User: Which surface of the target does this minibinder cover? The target is an SGNH/GDSL hydrolase family protein from Actinomycetes, possibly a single domain of it.

Target: VPDADLVVFFGSRNDDAGYDAVLEGAMEAFAAAEDAAPDAELLVIGPPWVDGNPPATVRASRDAVKAAAKEVGATFVDPLSRGWFAEGKKGLIGSDGVHPTDAGHEYLAEKIEPLISKALK

Starting binder: MSIKVRYNPERAAELFSSNGLPVKSPGVSFAVMRIYKEDGKRHILLSDGVEYEFETENPSPEELREVIRFFTRLNDALQ

Predicted structure:
């Protein structure tokens, strides 16, 4: 793969190994991306949650990913503090209470597209 | 839509061991998008951090939204 202009990371709501383990893994991932594409902008999007009440495990993984992004100088975007899915709109999260519906994925794309467009300008 | 889906375990392993995510990184998962230019055309490469790559060439603005939707589905699949 040629050197990238932009590398985007999107975190998982299931990284429940604890702050230190998530931090170590995120640091390795971001450092590897910098080595492979030293001129790239790095955009790190933290883990989302399904509503405005993220559990402690998701908040801990978010904190770890945020800390790793800061260490490498990446731009960090935090779905939790930005309130993604917190407005209570119906139909964005499926009946299992976990996975987005088609509309939920469109909602995410609507939130993410301007971040990517800005990073490419 | 001109998204090409490639199953490429050798390339994915190479990307994660040398270019992106460590193959054995403990406890953290990312969907990864790489945007680059080749021969004057913009390419977007999506990876699940494990085995699959999705590549598109020179997407229109509408196609960019579709690629981002694929990216969010890839992220959801990590759950």
């Amino acid at each position: 793969v040629p050197d990238a202009d932009l590398v985007v990371f999107f975190g998982s709501r299931n990284d429940d190994a604890g702050y230190d383990a998530v931090l170590e893994g995120a640091m390795e991932a971001f450092a590897a991306a910098e080595d492979a594409a030293p001129d790239a902008e790095l955009l790190v999007i933290g883990p989302p949650w399904v509503d405005g009440n993220p559990p402690a495990t998701v908040r801990a993984s978010r904190d770890a990913v945020k800390a790793a992004a800061k260490e490498v100088g990446a731009t960090f975007v935090d779905p939790l503090s930005r309130g993604w899915f917190a407005e209570g709109k119906k139909g964005l999260i499926g009946s299992d209470g976990v996975h987005p519906t088609d509309a939920g994925h469109e909602y995410l794309a609507e939130k993410i597209e301007p971040l990517i467009s800005k990073a490419l300008k | 839509m001109s998204i090409k889906v490639r199953y490429n375990p050798e390339r994915a392993a190479e990307l994660f061991s040398s270019n992106g995510l460590p193959v054995k990184s403990p406890g953290v998962s990312f969907a990864v998008m790489r945007i680059y230019k080749e021969d004057g055309k913009r390419h977007i490469l999506l990876s699940d951090g494990v085995e699959y790559e999705f590549e598109t060439e020179n997407p229109s603005p509408e196609e960019l939204r579709e690629v981002i939707r694929f990216f969010t589905r890839l992220n959801d699949a990590l759950q």

Advisor: It covers a largely hydrophobic strand, target Asp5 to Gly11, and the neighbouring helices and loops. The binder's second strand pairs with that strand, while its second helix lies against target residues from Asp102 to Ile116. All structures and binding outcomes here are computed predictions, not measurements.

User: What does Arg34→Phe do in the binder's second strand?

Advisor: The mutant is predicted to bind more tightly and becomes the parent, the design that further mutations build on. Both side chains contact target Val7, but an aromatic ring probably suits that nonpolar spot better. Elsewhere, binder Ser29 gains a backbone hydrogen bond with target Ser12 and binder Arg42 a salt bridge with target Asp5, while binder Gln79 loses hydrogen bonds to the target backbone.

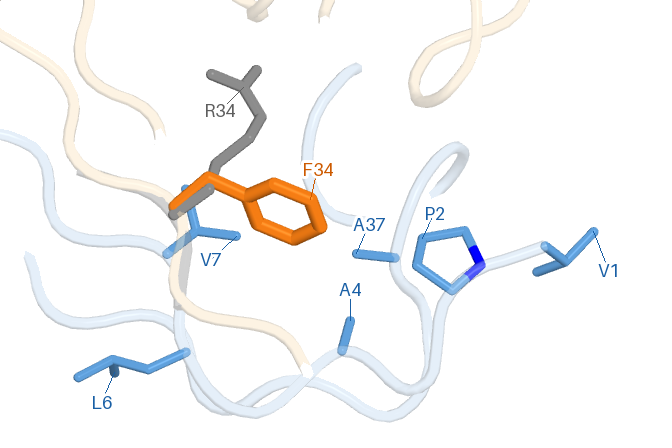
Arg34→Phe, with the old side chain gray, the new one orange, and target residues including Val7 and Ala37 blue. Throughout, dashed lines are the polar contacts of just the one model drawn; a bond that most other predictions lack is treated as absent in the text.

User: What about Leu15→Glu/Leu78→Val, one in each helix?

Advisor: Predicted binding is about the same, so the parent stays. Position 15 trades target Pro2 for Val1, and the shorter Val78 only grazes target Ser12 and Asn14, which leucine contacts more fully.

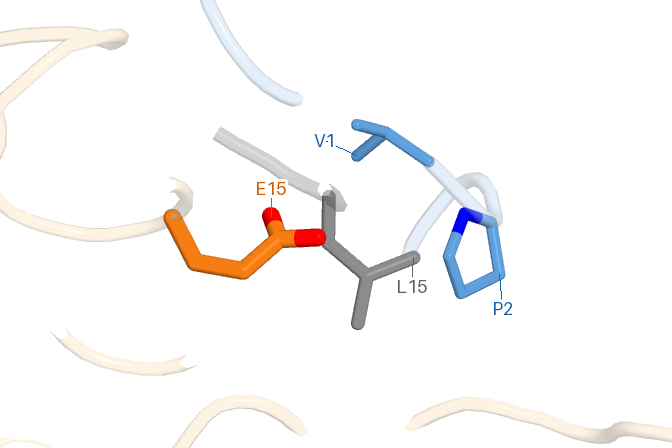
Leu15→Glu near target Val1 and Pro2, with the old binder laid onto the new pose.

User: And Arg6→Lys, in the first strand?

Advisor: It is predicted to bind about as well and is not kept. Neither positive side chain has a lasting contact with the target.

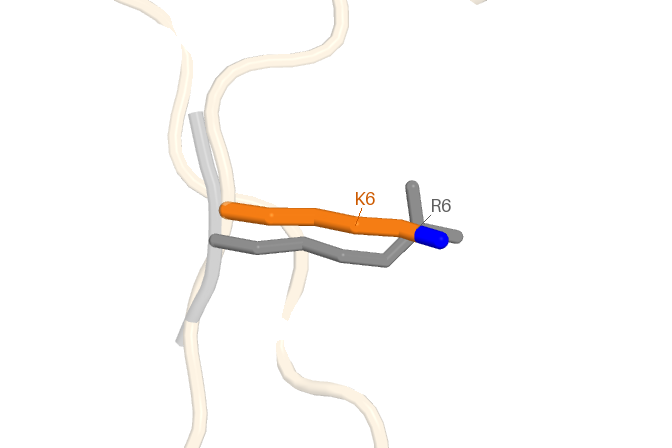
Arg6→Lys, with no target residue close enough to draw.

User: How does Phe30→Ile/Leu78→Val fare?

Advisor: This step leaves predicted binding level, and the parent stands. In the second strand, binder Phe30 fills a pocket of target Phe9, Gly11, Ala26, Ala29, Phe30 and Val65, of which isoleucine reaches only Phe9. Binder Val78 keeps a backbone hydrogen bond to target Asn14. The contacts do not explain why the lost packing costs so little.

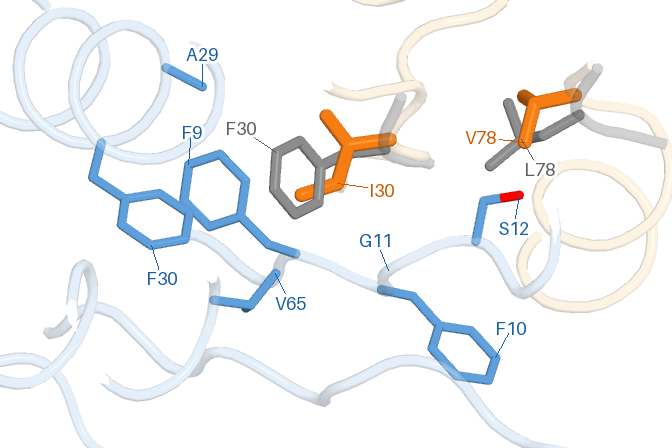
Phe30→Ile/Leu78→Val with target Phe9, Ser12, Ala29 and Val65.

User: What happens with Lys37→Phe, further along that strand?

Advisor: It is neither a better nor a poorer predicted binder, and is set aside. Lysine's backbone hydrogen bond and packing with target Asp3 disappear, and the ring only brushes target Asp5, so that attachment seems dispensable.

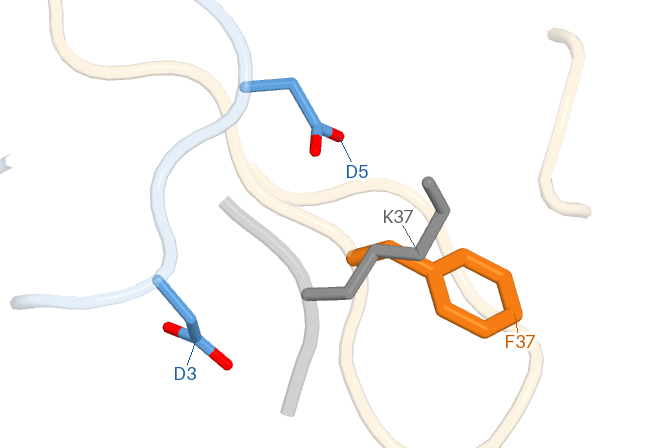
Lys37→Phe beside target Asp3 and Asp5.

User: And Asn75→Gln, in the second helix?

Advisor: The complex is predicted to be about as stable, so Asn75 stays. Asparagine hydrogen-bonds to the backbone of target Phe10 and Gly11. The longer amide keeps the Gly11 bond, still rests against Phe10 and reaches target Pro48, perhaps an even trade.

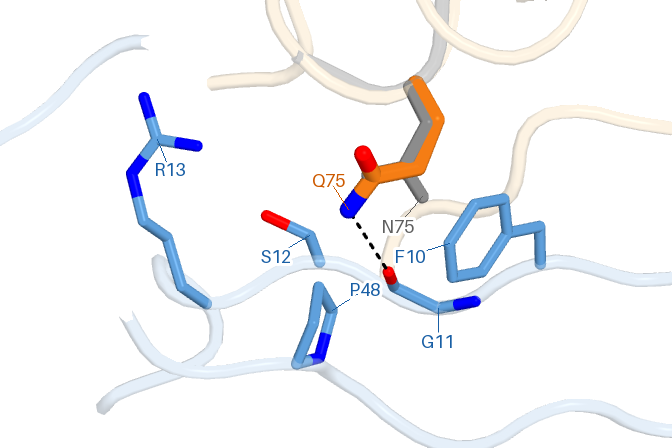
Asn75→Gln with target Phe10, Gly11 and Pro48.

User: What comes of Phe30→Lys/Phe71→Tyr?

Advisor: Expected binding strength is similar, and neither mutation is kept. Binder Lys30 gives up the hydrophobic pocket. In the second helix, Tyr71 preserves the ring's contacts with target Val8 and Phe10 and adds hydrogen bonds to their backbone. A gain may offset a loss, but this step cannot separate them.

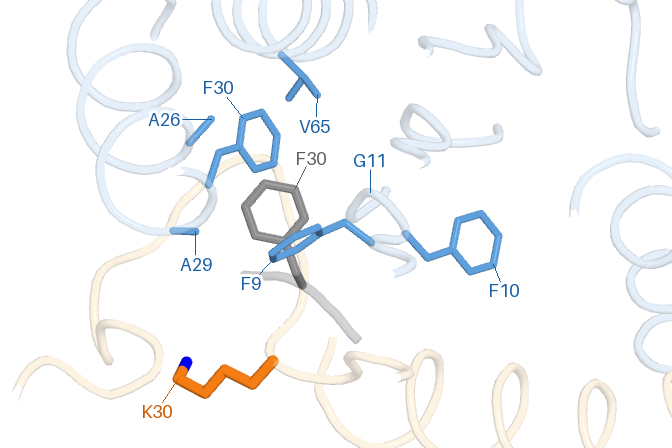
Phe30→Lys with target Phe9, Ala26, Ala29, Phe30 and Val65.

User: What about Tyr36→His/Lys37→Met?

Advisor: The pair is predicted to bind far more weakly and is dropped. In the parent, these strand residues hold target Pro2, Asp3 and Ala4; their replacements merely skim target Asp5, which also loses its salt bridge to binder Arg42. This end of the interface may loosen, though neither mutation can be blamed alone.

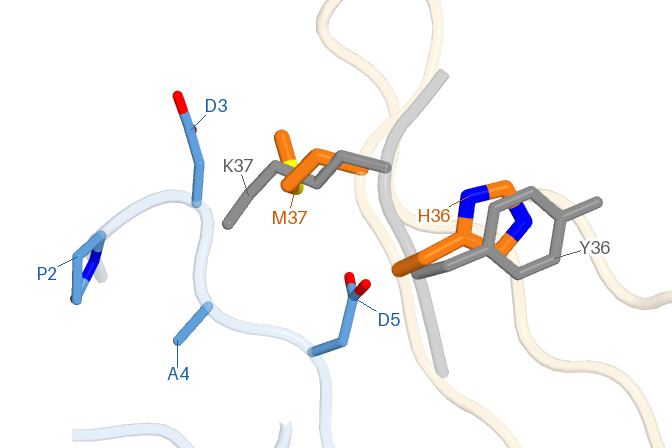
Tyr36→His/Lys37→Met beside target Pro2 through Asp5.

User: How about Pro22→Asn, in the loop before the second strand?

Advisor: Predicted binding hardly moves, and proline remains. Its contacts with target Phe9, Ala32 and Ala33 give way to glancing ones with Ala29 and Ala32. A new hydrogen bond from binder Ser25 to target Glu28 may compensate.

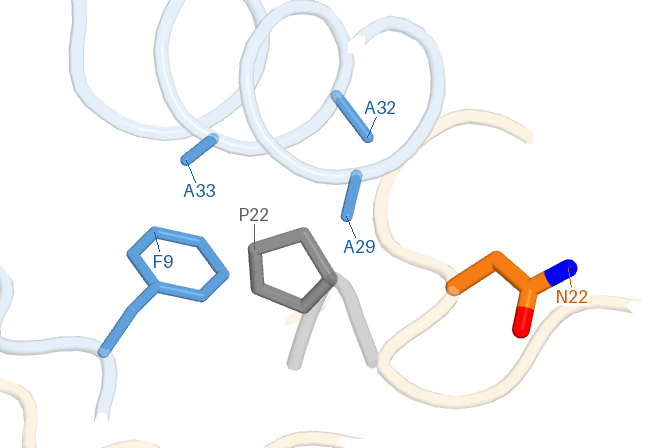
Pro22→Asn near target Phe9, Ala29, Ala32 and Ala33.

User: And Met33→Val, in the middle of the second strand?

Advisor: This is a comparable predicted binder and is not adopted. Valine, well suited to strands, keeps the backbone pairing and packing with target Val8. It falls short of target Ile116, which binder Ile35 now contacts instead.

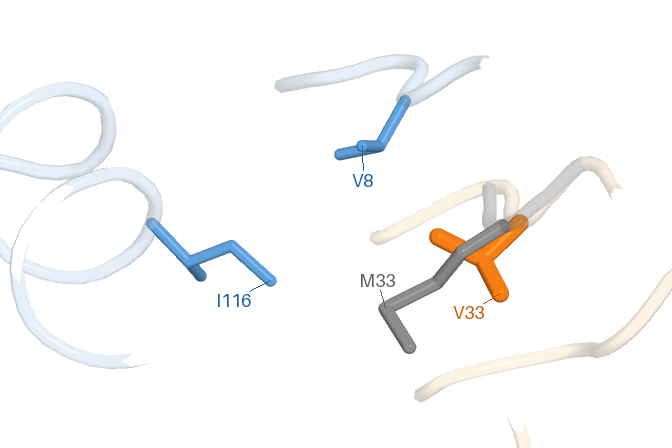
Met33→Val with target Val8 and Ile116.

User: What does Phe34→Met/Gln79→Glu do?

Advisor: It is predicted to destabilize the complex, so the parent stays. Binder Met34 lies against target Ala4 instead of Val7, while the binder's terminal residue has only faint contact in either form. Losing the ring may matter, but the added negative charge could too.

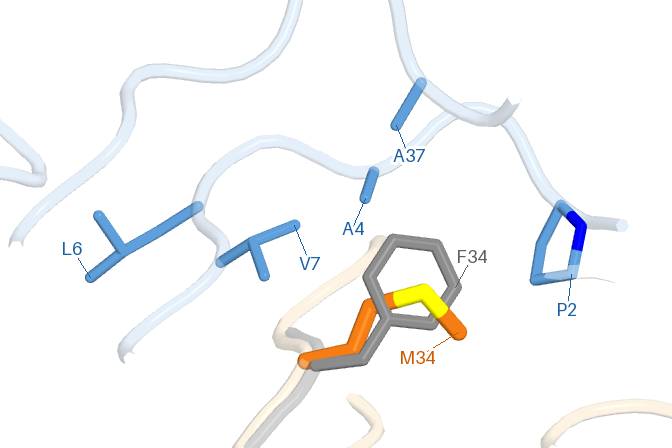
Phe34→Met with target Ala4, Val7 and Ala37.

User: And Lys37→Arg/Glu38→Arg?

Advisor: Binding is predicted to be essentially unchanged, and the pair is left behind. Binder Arg37 exchanges the contacts with target Asp3 for a salt bridge with target Asp5. Position 38 has no persistent contact with either charge.

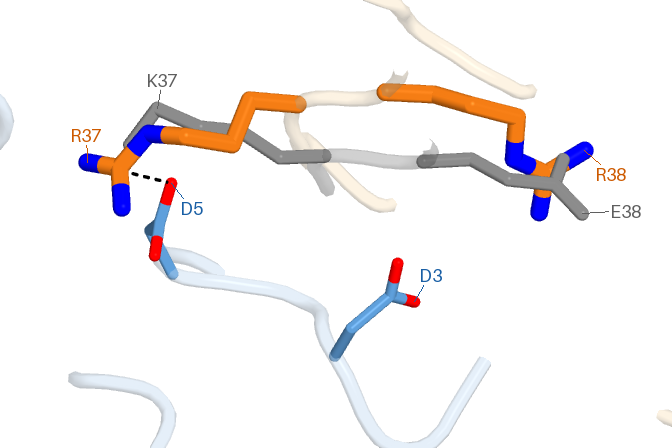
Lys37→Arg/Glu38→Arg near target Asp3 and Asp5.

User: How does Phe34→Lys/Tyr36→Asn turn out?

Advisor: It is expected to bind about as strongly as the parent, which stays. Binder Lys34 still contacts target Val7, plausibly through its hydrocarbon stem. Binder Asn36 lets go of target Pro2 and Ala4. Neither ring appears strictly required, though the contacts do not show why losing both is tolerated.

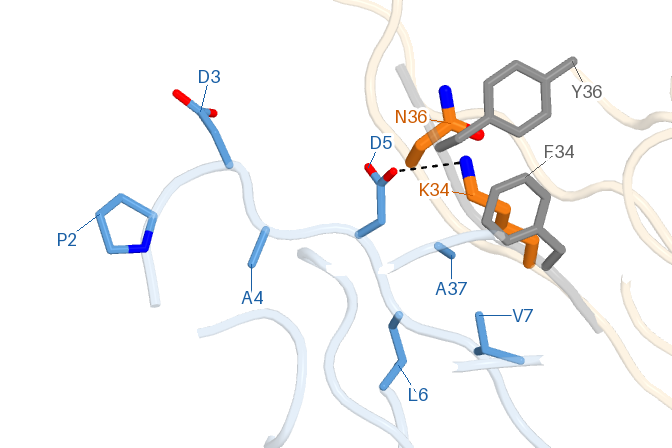
Phe34→Lys/Tyr36→Asn with target Pro2, Ala4, Asp5 and Val7.

User: What about Phe16→Met/Lys37→Gly?

Advisor: This is a much poorer predicted binder and is discarded. Position 16, in the first helix, loses target Ala36, and position 37 loses target Asp3. The pose shifts, with binder Val28 leaving target Asp15, Val22 and Gly25 for Phe9. A flexible glycine in the strand or the missing ring in the helix could be responsible.

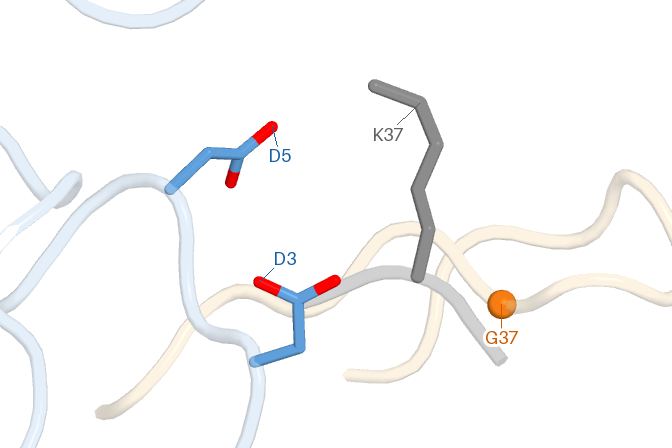
Lys37→Gly beside target Asp3 and Asp5.

User: And Lys24→Arg/Phe34→Gln?

Advisor: The design is predicted to bind worse and is not carried forward. Loop position 24 has no stable contact either way. Binder Gln34 still meets target Val7, but the contacts with target Ser12 and Asp5 that arrive with Phe34 vanish. That points toward position 34 without isolating it.

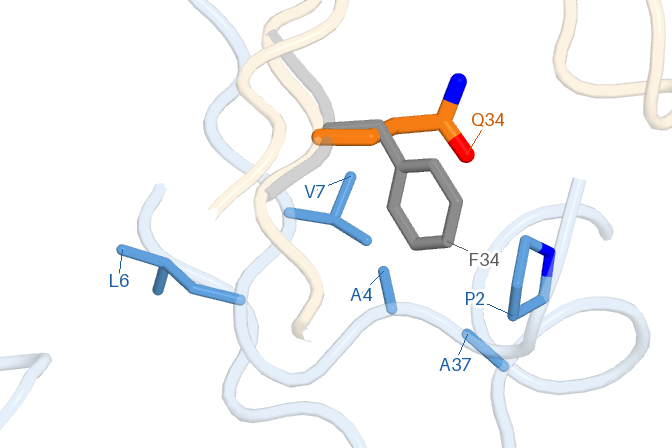
Phe34→Gln with target Ala4, Val7 and Ala37.

User: What does Phe71→Leu do?

Advisor: The mutant is expected to be a weaker binder, so Phe71 stays. Leucine loses the contacts with target Val8 and Phe10 that both phenylalanine and tyrosine make. An aromatic ring's reach seems necessary to span the gap from binder helix to target strand.

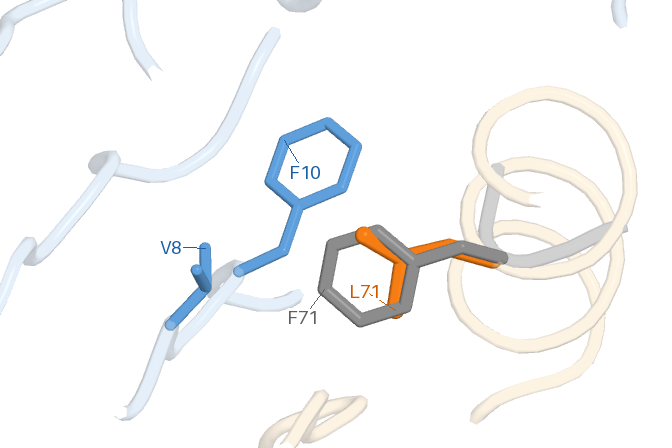
Phe71→Leu with target Val8 and Phe10.

User: What about Leu15→Val/Phe70→Ala?

Advisor: Together they are predicted to stabilize the complex, and this becomes the parent. Binder Val15 only grazes target Val1 and Pro2, where leucine rests against Pro2, and position 70 in the second helix has no sustained target contact before or after. Binder Phe34 gains target Val1 and Ala37, and binder Thr72 gains target Phe10. The smaller side chains may let other residues settle closer, though neither earns the credit alone.

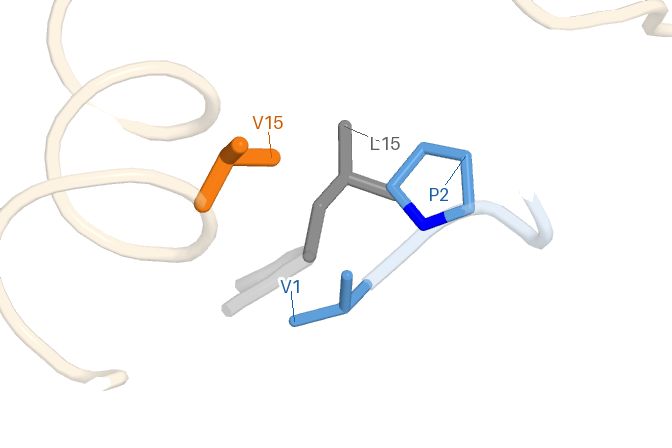
Leu15→Val near target Val1 and Pro2.

User: How does Pro22→Val fare?

Advisor: It is predicted to bind about as tightly as the new parent and is not kept. Valine retains target Ala32 but loses Glu28, again suggesting a tolerant loop position.

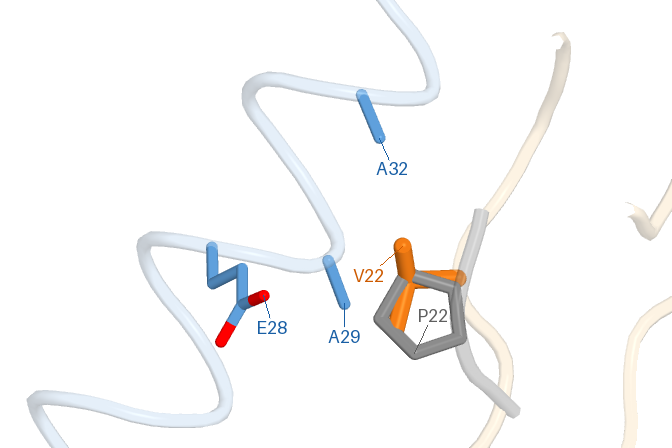
Pro22→Val with target Glu28, Ala29 and Ala32.

User: And Gly27→Lys, in the same loop?

Advisor: Predicted binding stays much the same, so glycine remains. It only skims target Asp15, Ala17 and Val22, whereas lysine contacts target Ala21 and forms a salt bridge with target Glu24. The cost of ordering and desolvating a lysine may cancel that gain.

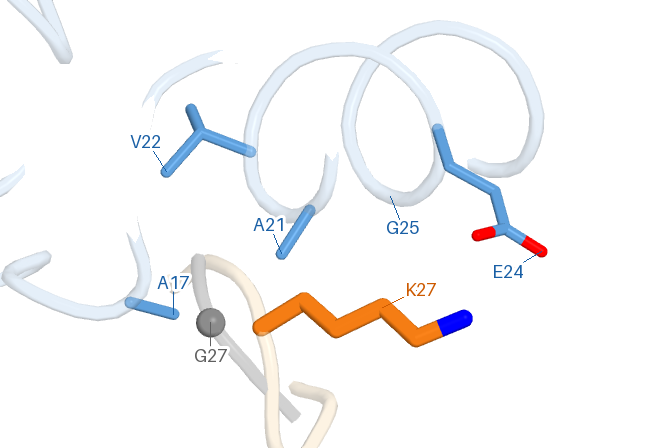
Gly27→Lys near target Ala21, Val22 and Glu24.

User: Which design is best overall, and what does this target want?

Advisor: The best carries Leu15→Val/Arg34→Phe/Phe70→Ala. It is predicted to bind far better than the start, with a confidently modelled interface.

Final binder: MSIKVRYNPERAAEVFSSNGLPVKSPGVSFAVMFIYKEDGKRHILLSDGVEYEFETENPSPEELREVIRAFTRLNDALQ

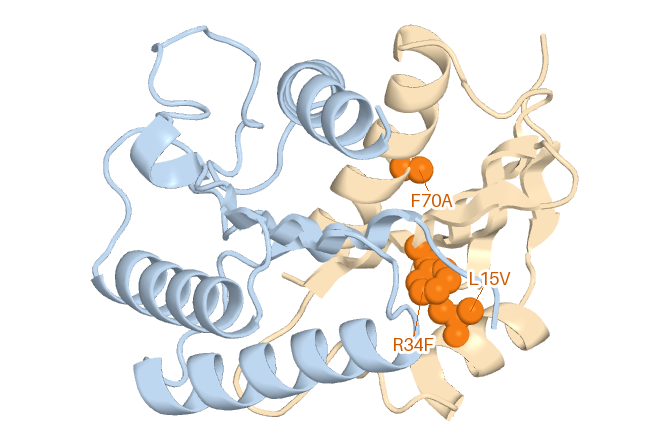
The final complex, with the target pale blue, the binder pale orange and the side chains that differ from the start as orange spheres.

The predictions favor a strand whose backbone, at binder Ala31, Met33 and Ile35, pairs with the target between Asp5 and Phe10, with nonpolar side chains alongside. Phenylalanine is the best-supported choice at 34, covering target Val7 and Ala37, although lysine is tolerated in one pair. Binder Phe30 fills a hydrophobic pocket but proves replaceable in both pairs that change it.

On the second helix, they favor an aromatic residue at 71 against target Val8 and Phe10, and accept either amide at 75 for bonding to the target backbone. Binder Ile68 covers target Ile112 and Ile116, while binder Arg65, Arg69, Arg73 and Asp76 pair with target Glu113, Glu106, Asp102 and Arg13, respectively; no step tests these binder residues. Smaller side chains at 15 and 70 are favored together.

The predictions argue against leucine at 71, the pairs placing methionine or glutamine at 34, and especially Tyr36→His/Lys37→Met and Phe16→Met/Lys37→Gly. Extra salt bridges from binder positions 27 and 37 bring no predicted gain.